The target is the deazaflavin-dependent nitroreductase of Mycobacteriaceae.

Target sequence: MANSRPRYMDTAAGDFVVKWISRLNTFLYRRGNGTGLGSTIGGIPVALLITTGRKTGQPRTSPLYFLRDGDTVVFAASKGGSDQHPMWYLNLRADPKVKVQIRDETLNLVAREATEDERNLYWPKLVAMYPTYEDYQSWTERKIPLVICEPA

Starting minibinder sequence: SELDDLIEEGEIAIPMYEHAKEQIIKKYGKDSDKAQERIQIIDDLKAGTQKAIDALKAEKAAAQ

Predicted starting complex, target first:
Amino acid sequence: MANSRPRYMDTAAGDFVVKWISRLNTFLYRRGNGTGLGSTIGGIPVALLITTGRKTGQPRTSPLYFLRDGDTVVFAASKGGSDQHPMWYLNLRADPKVKVQIRDETLNLVAREATEDERNLYWPKLVAMYPTYEDYQSWTERKIPLVICEPA
Amino acid sequence: SELDDLIEEGEIAIPMYEHAKEQIIKKYGKDSDKAQERIQIIDDLKAGTQKAIDALKAEKAAAQ
């Protein structure tokens, strides 16, 4: 039987904190051009993933943990172990052209969902970086997708 | 302003880290390895967040 997601993560208060952290990090990241405060969350480097809002057509920015494997950037669509996909995942499914900012570098990439073999390769590396990803996966029946971003 | 909003909302959000730790302790038991690992992650996140908010407050005060 899967572990229950902590109750505080399913409340309005939990949603407030998560959204606030994202907003704070994005604000600081942009001011420091990917350096200084905002370049990490919990000591782990983050990238800014920029997707096109599927309803508005406007750019949407999400600070995310990432793996970099050569020219490829990998993200987990975990949304903290929620049963729902994060908005940025839905956005890139509608328009796979994304920008990824890592520190002071901005990459123009094309996003797609990882194959099962790619997931088997990258998921353990994401868990090694941020062990909480295993908790997130245990809290949902949704198989957390990995997103592969690579040059066109 | 977005800076003012982030600072104000941070005063509300930062105490909520302690509530999260209480729930982790309740779920896993205070002395368990799982609780201690997760509490450390939250403490690190809280410290980094507090440092960022303190820096923003100092910057705002210096600009006046």

All structures and binding outcomes here are predictions drawn from modeled interfaces, not measurements.

In round 1, the L56V variant shows poorer predicted binding than the starting design. Binder L56, in helix 2, packs against target F27 and L28, whereas the valine variant cannot be placed on the target with confidence. The shorter, β-branched side chain may fail to reach this hydrophobic patch, and it is also less favorable in a helix.

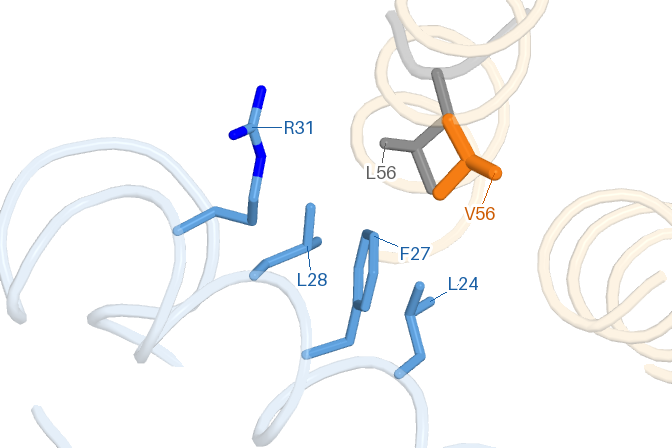
Binder mutation L56V beside target L24, F27, L28 and R31, with the old side chain in gray, the new one in orange and the target's residues in blue. Each close-up shows one of several predicted models, with close polar atoms joined by dashes; some don't hold up in repeat predictions, and the text doesn't count them.

In round 2, the E9A substitution reduces predicted affinity for the target. Binder E9, in helix 1, lies against target F16 and forms a salt bridge with target R23. The variant has no reliable binding mode. Alanine offers neither the charge nor the reach of glutamate, and either loss could matter. The starting design remains the incumbent.

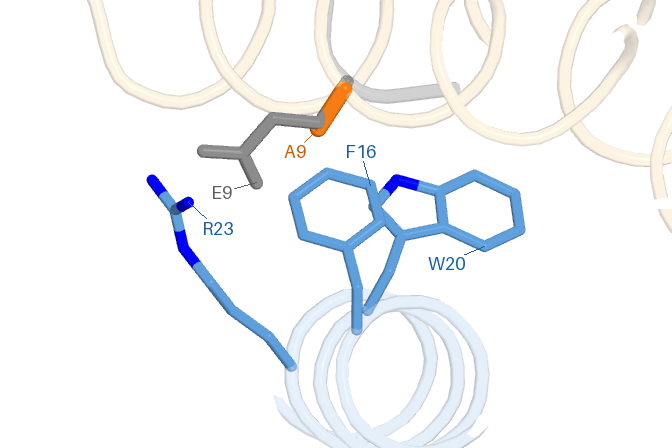
Binder mutation E9A near target F16, W20 and R23.

Round 3 combines L6E, A13L and A20L, and one would expect this variant to bind much more weakly than the incumbent. In the incumbent, L6 packs on target R23, L24 and F27 and makes a backbone hydrogen bond to target W20. Binder A13 sits against target F16 and W20, and binder A20 against target Y8. No dependable complex emerges for the variant. A charge in the largely hydrophobic site of L6 could be costly, as could extra bulk at the alanines, but these effects cannot be separated.

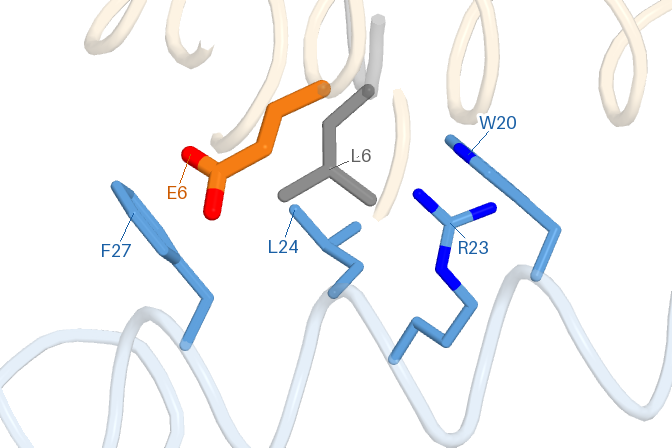
Binder mutation L6E near target W20, R23, L24 and F27, with the variant overlaid on the earlier design's pose.

Round 4 pairs K27V with D43N, and the predicted interaction gains strength over the incumbent. Binder K27 hydrogen-bonds to the backbone of target S4, while V27 instead packs on target P6. Nearby, binder M16 and A20 gain contact with target M9, and binder I24 with target Y8. Position 43 has no persistent contact before or after. A compact nonpolar residue may help the target's N-terminal loop settle against helix 1, though a contribution from D43N is not excluded. Both mutations are carried forward.

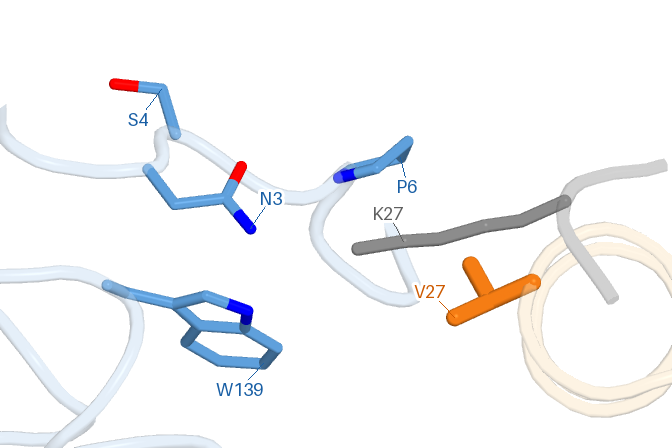
Binder mutation K27V near target N3, S4, P6 and W139.

In round 5, the T49D variant shows better predicted binding and becomes the incumbent. Threonine and aspartate both pack on target W20, so the local contact does not explain the gain. Elsewhere, binder Y28 now packs on and hydrogen-bonds to target W139, and binder K34 forms a salt bridge with target D135. The contacts that binder M16, A20 and I24 acquired in round 4 disappear. The benefit may be indirect, arising from a small adjustment in how the helices sit.

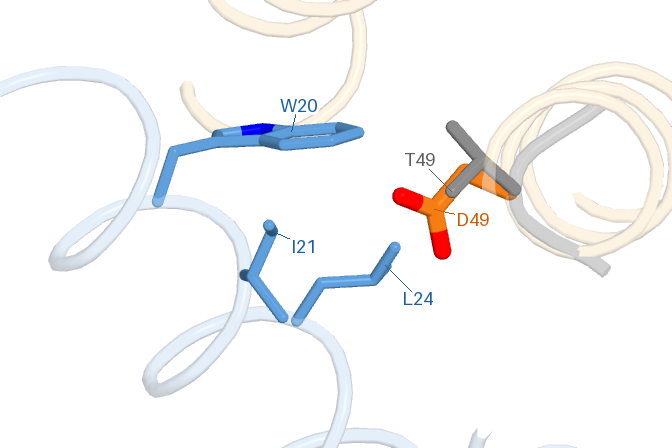
Binder mutation T49D near target W20, I21 and L24.

In round 6, the combined A13P, A20L and E37R substitutions greatly reduce predicted affinity. Binder A13 and A20 rest on the target's aromatic side chains, while binder E37 only grazes target P131. The variant's placement is uncertain. Proline in the middle of helix 1 is a plausible cause, since it breaks backbone hydrogen bonding beside target F16 and W20. However, A20L also appears in the much weaker variant of round 3, and no mutation is isolated.

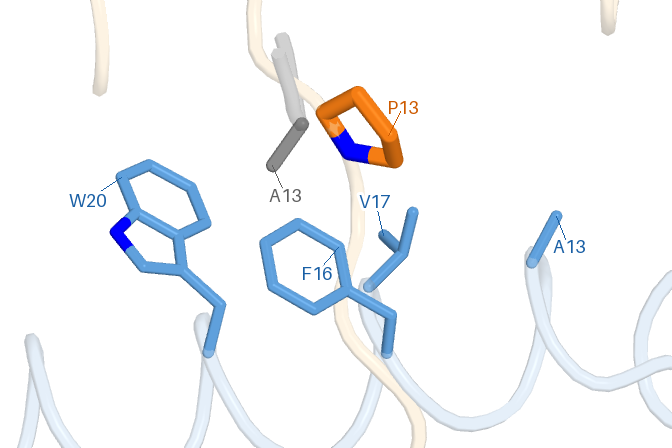
Binder mutation A13P near target A13, F16, V17 and W20, with the variant overlaid on the earlier design's pose.

Round 7 introduces A52M, and one would expect this variant to bind about as tightly as the incumbent. Binder A52 makes only marginal contact with target L24, L28 and L37. Methionine packs on these leucines and on target N25, and binder I53 gains target L24, but binder L3 loses target F27. The site evidently has room for a long, flexible side chain, although filling it brings no net predicted gain. Alanine is retained.

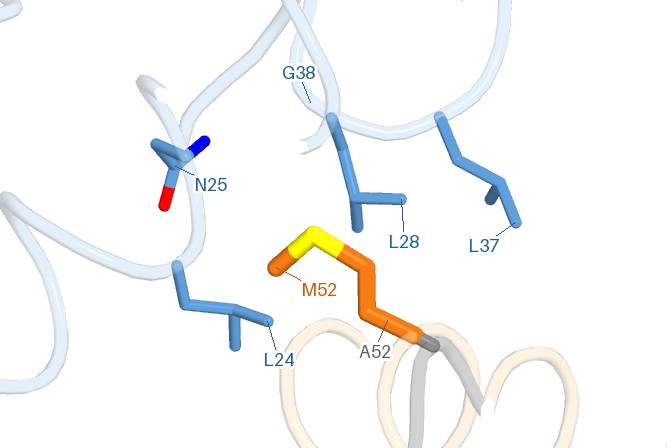
Binder mutation A52M near target L24, N25, L28, L37 and G38.

In round 8, the interaction made by the E2D variant roughly keeps the incumbent's predicted strength. Binder E2 packs on target F27, whereas the shorter aspartate makes no lasting contact. Binder Y28 meanwhile gains packing on target D135. The contact at the tip of helix 1 appears to be dispensable or readily offset, and the incumbent stands.

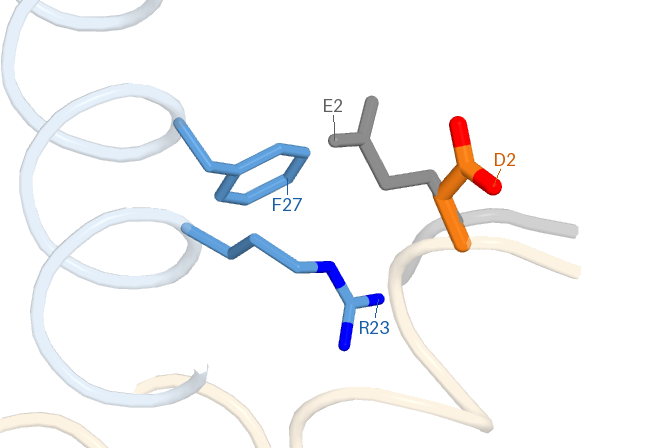
Binder mutation E2D near target R23 and F27.

In round 9, the variant carrying E2R, L6I and V27A shows poorer predicted binding. Binder R2 still packs on target F27. I6 preserves most of leucine's contacts but no longer packs on target R23, and A27 gives up target P6. The links from binder Y28 to target W139 and from binder K34 to target D135 also vanish. New packing of binder E9, E37 and L45 on target W20, P131 and G42, respectively, does not compensate. Thinner packing at positions 6 and 27 may contribute, as may a positive charge near target R23.

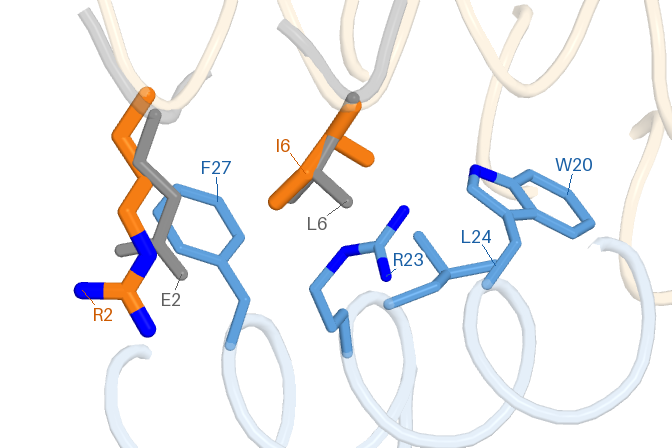
Binder mutations L6I and E2R near target W20, R23, L24 and F27.

In round 10, the Y17Q and L56N substitutions sharply reduce predicted affinity. In the incumbent, binder Y17 packs on target I21 and binder L56 on target L28. The variant yields no trustworthy bound structure. Both mutations put a polar amide against an aliphatic surface, which probably weakens hydrophobic packing on both helices. The result agrees with a preference for leucine at position 56 without establishing it.

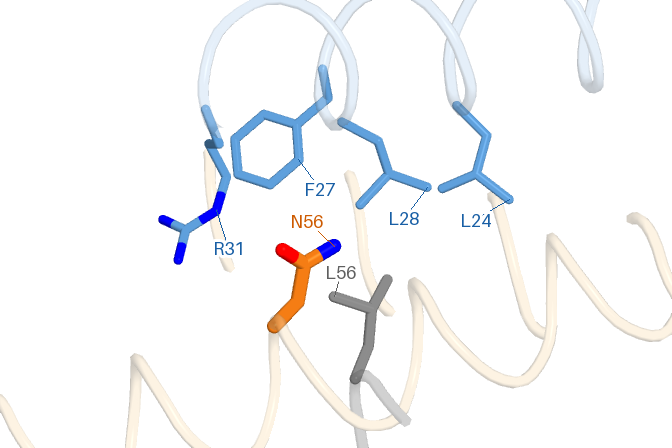
Binder mutation L56N near target L24, F27, L28 and R31.

Round 11 pairs E9G with I14F, and one would expect this variant to bind far more weakly than the incumbent. Binder G9 loses the salt bridge to target R23 and only brushes target F16 and W20. Binder F14 scarcely meets W20, on which isoleucine packs. The binder shifts, losing the contacts of its L3, A13 and V27 with target F27, F16 and P6, respectively. Glycine removes a side chain and destabilizes helices, while a rigid ring may fit poorly at position 14, so either could be responsible.

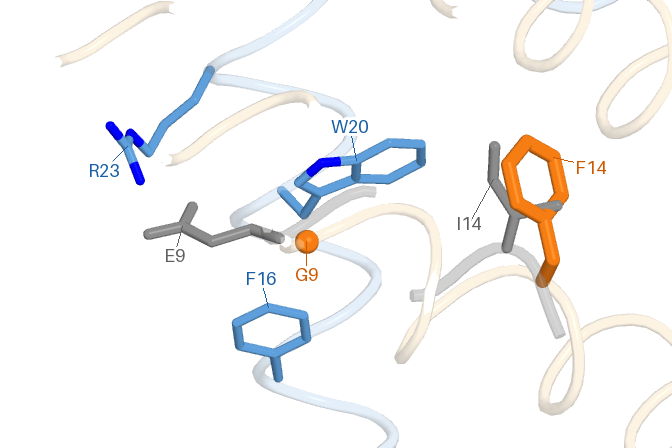
Binder mutations E9G and I14F near target F16, W20 and R23.

Round 12 introduces Y28H and D49F, and the predicted interaction loses strength against the incumbent. Binder H28 hydrogen-bonds to target D135 in place of tyrosine's contacts with target W139. Binder F49 keeps target W20 and also reaches target I21 and I41. Binder E9 and Y17 gain some packing, but binder K34 switches from target D135 to E134, and binder L3 and V27 lose target F27 and P6. Added bulk at position 49 may disturb the fit elsewhere, although the histidine could also contribute.

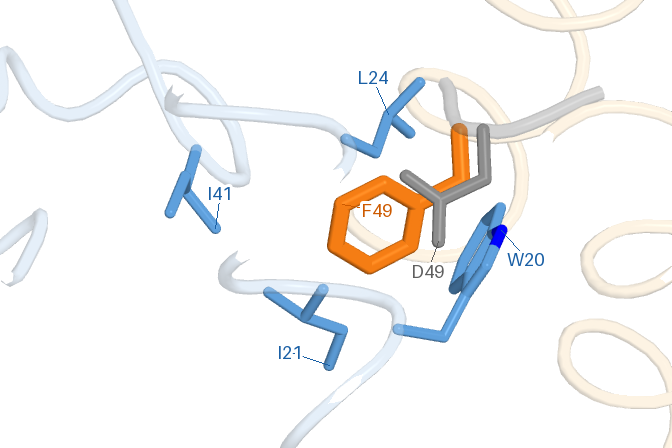
Binder mutation D49F near target W20, I21, L24 and I41.

In round 13, the variant carrying E9F, Y28H and L45F shows better predicted binding. Binder F9 packs across target F16, W20 and R23. It cannot form a salt bridge, but binder E2 and D5 now pair with R23. Binder H28 leaves target W139 to pack on and hydrogen-bond to target Y8. Binder F45 extends leucine's contact with target I41 to G42 and Y130. Binder Y17 also gains target M9, while binder L3 and L56 lose target F27 and L28, respectively.

The new rings plausibly suit these aromatic surfaces, though no single mutation can be credited. Taken with the alanine and glycine variants, the result suggests that position 9 needs a substantial side chain more than a charge. All three mutations are carried forward.

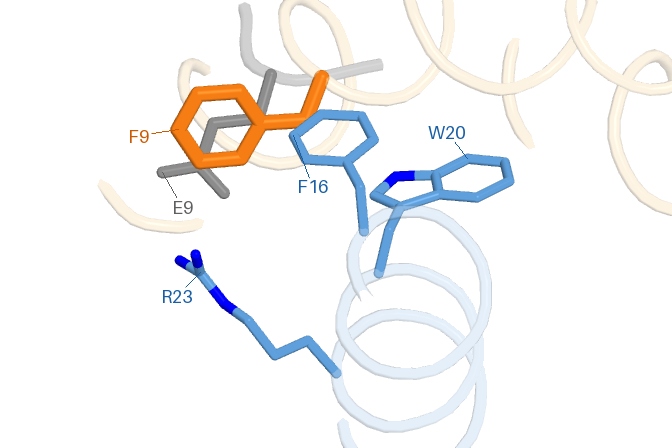
Binder mutation E9F near target F16, W20 and R23.

In round 14, the K51Q substitution is essentially neutral with respect to predicted affinity. Lysine and glutamine both pack on target L37, probably through their methylene groups, so the charge appears to matter little. The incumbent keeps K51.

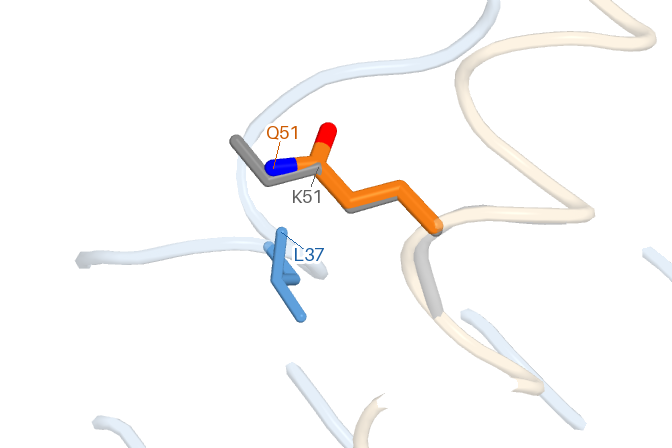
Binder mutation K51Q near target L37.

Round 15 combines R38M and L56P, and one would expect this variant to bind much more weakly than the incumbent. Binder R38 packs on target P131 and D135, hydrogen-bonds to the P131 backbone and forms a salt bridge with D135. Binder L56 now only skims target L24, F27, L28 and R31. No convincing complex is obtained for the variant. Methionine cannot reproduce arginine's polar interactions, and proline is likely to distort helix 2 however light the contact at that position. Either could account for the loss.

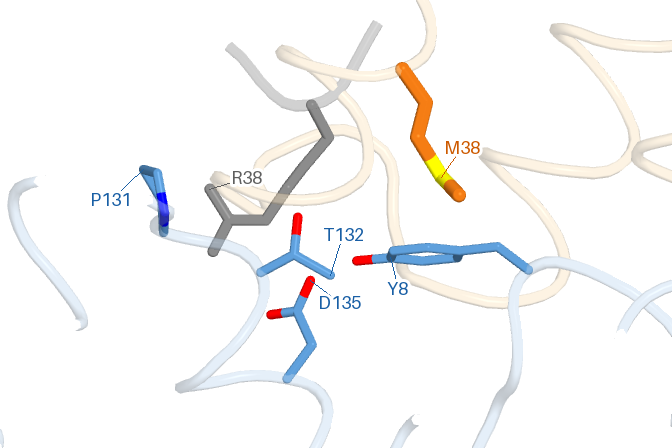
Binder mutation R38M near target Y8, P131, T132 and D135, with the variant overlaid on the earlier design's pose.

Round 16 restores three starting residues through V27K, H28Y and F45L, and the predicted interaction loses much of its strength. Binder K27 gives up target P6 for glancing contact with target N3, S4 and W139. Binder Y28 engages target D135 instead of Y8, and binder L45 keeps target I41 and G42 but loses Y130. Binder Y17 loses target M9 and V17, and binder A20 also loses M9. The reverted positions thus seem to matter as a group, since F9 is still present and does not sustain the predicted affinity.

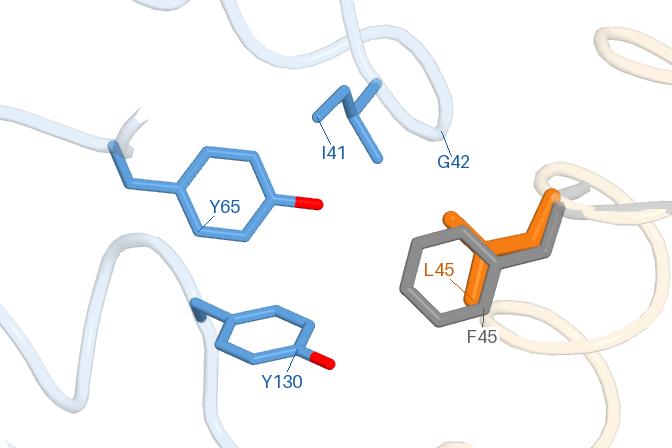
Binder mutation F45L near target I41, G42, Y65 and Y130.

The best design overall is that of round 13, which carries E9F, K27V, Y28H, D43N, L45F and T49D. Its interface is modeled with confidence, and it is predicted to bind far better than the starting design.

Final sequence: SELDDLIEFGEIAIPMYEHAKEQIIKVHGKDSDKAQERIQIINDFKAGDQKAIDALKAEKAAAQ

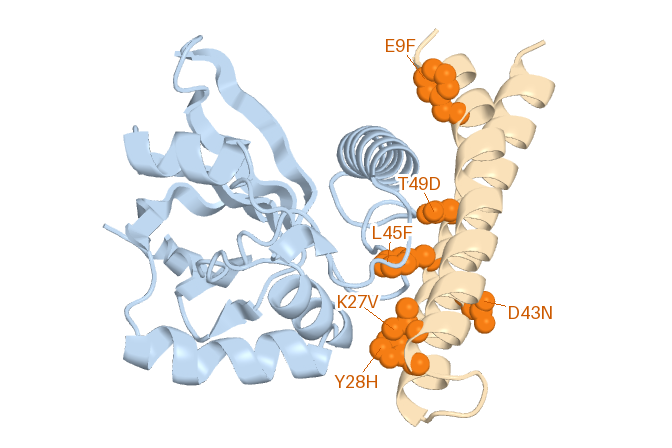
The whole final complex, with the target in pale blue, the binder in pale orange and the side chains that differ from the start as orange spheres.

The predictions favor a binder that covers the hydrophobic helical face formed by target F16, V17, W20, L24 and F27. Binder helix 1 does this with leucine at 6, a large side chain such as phenylalanine at 9, alanine at 13 and nonpolar residues at 12, 14 and 16. Further along, binder Y17, A20, I24, V27 and H28 hold the target's N-terminal loop at P6, Y8 and M9. On helix 2, the favored set includes F45 against target I41, G42 and Y130, aspartate at 49 beside target W20, and leucine at 56. Complementary charges border this core: binder E2 and D5 meet target R23, binder K34 and R38 meet target D135, and binder E59 meets target R31. Binder positions 2, 51 and 52 tolerate the single changes tried.

The predictions disfavor shortening binder position 9 or 56. With less certainty, because these mutations come in combinations, they also argue against proline or glycine within the helices, polar replacements at 6, 17 and 56, extra bulk at 13, 14, 20 and 49, and removal of the arginine at 38.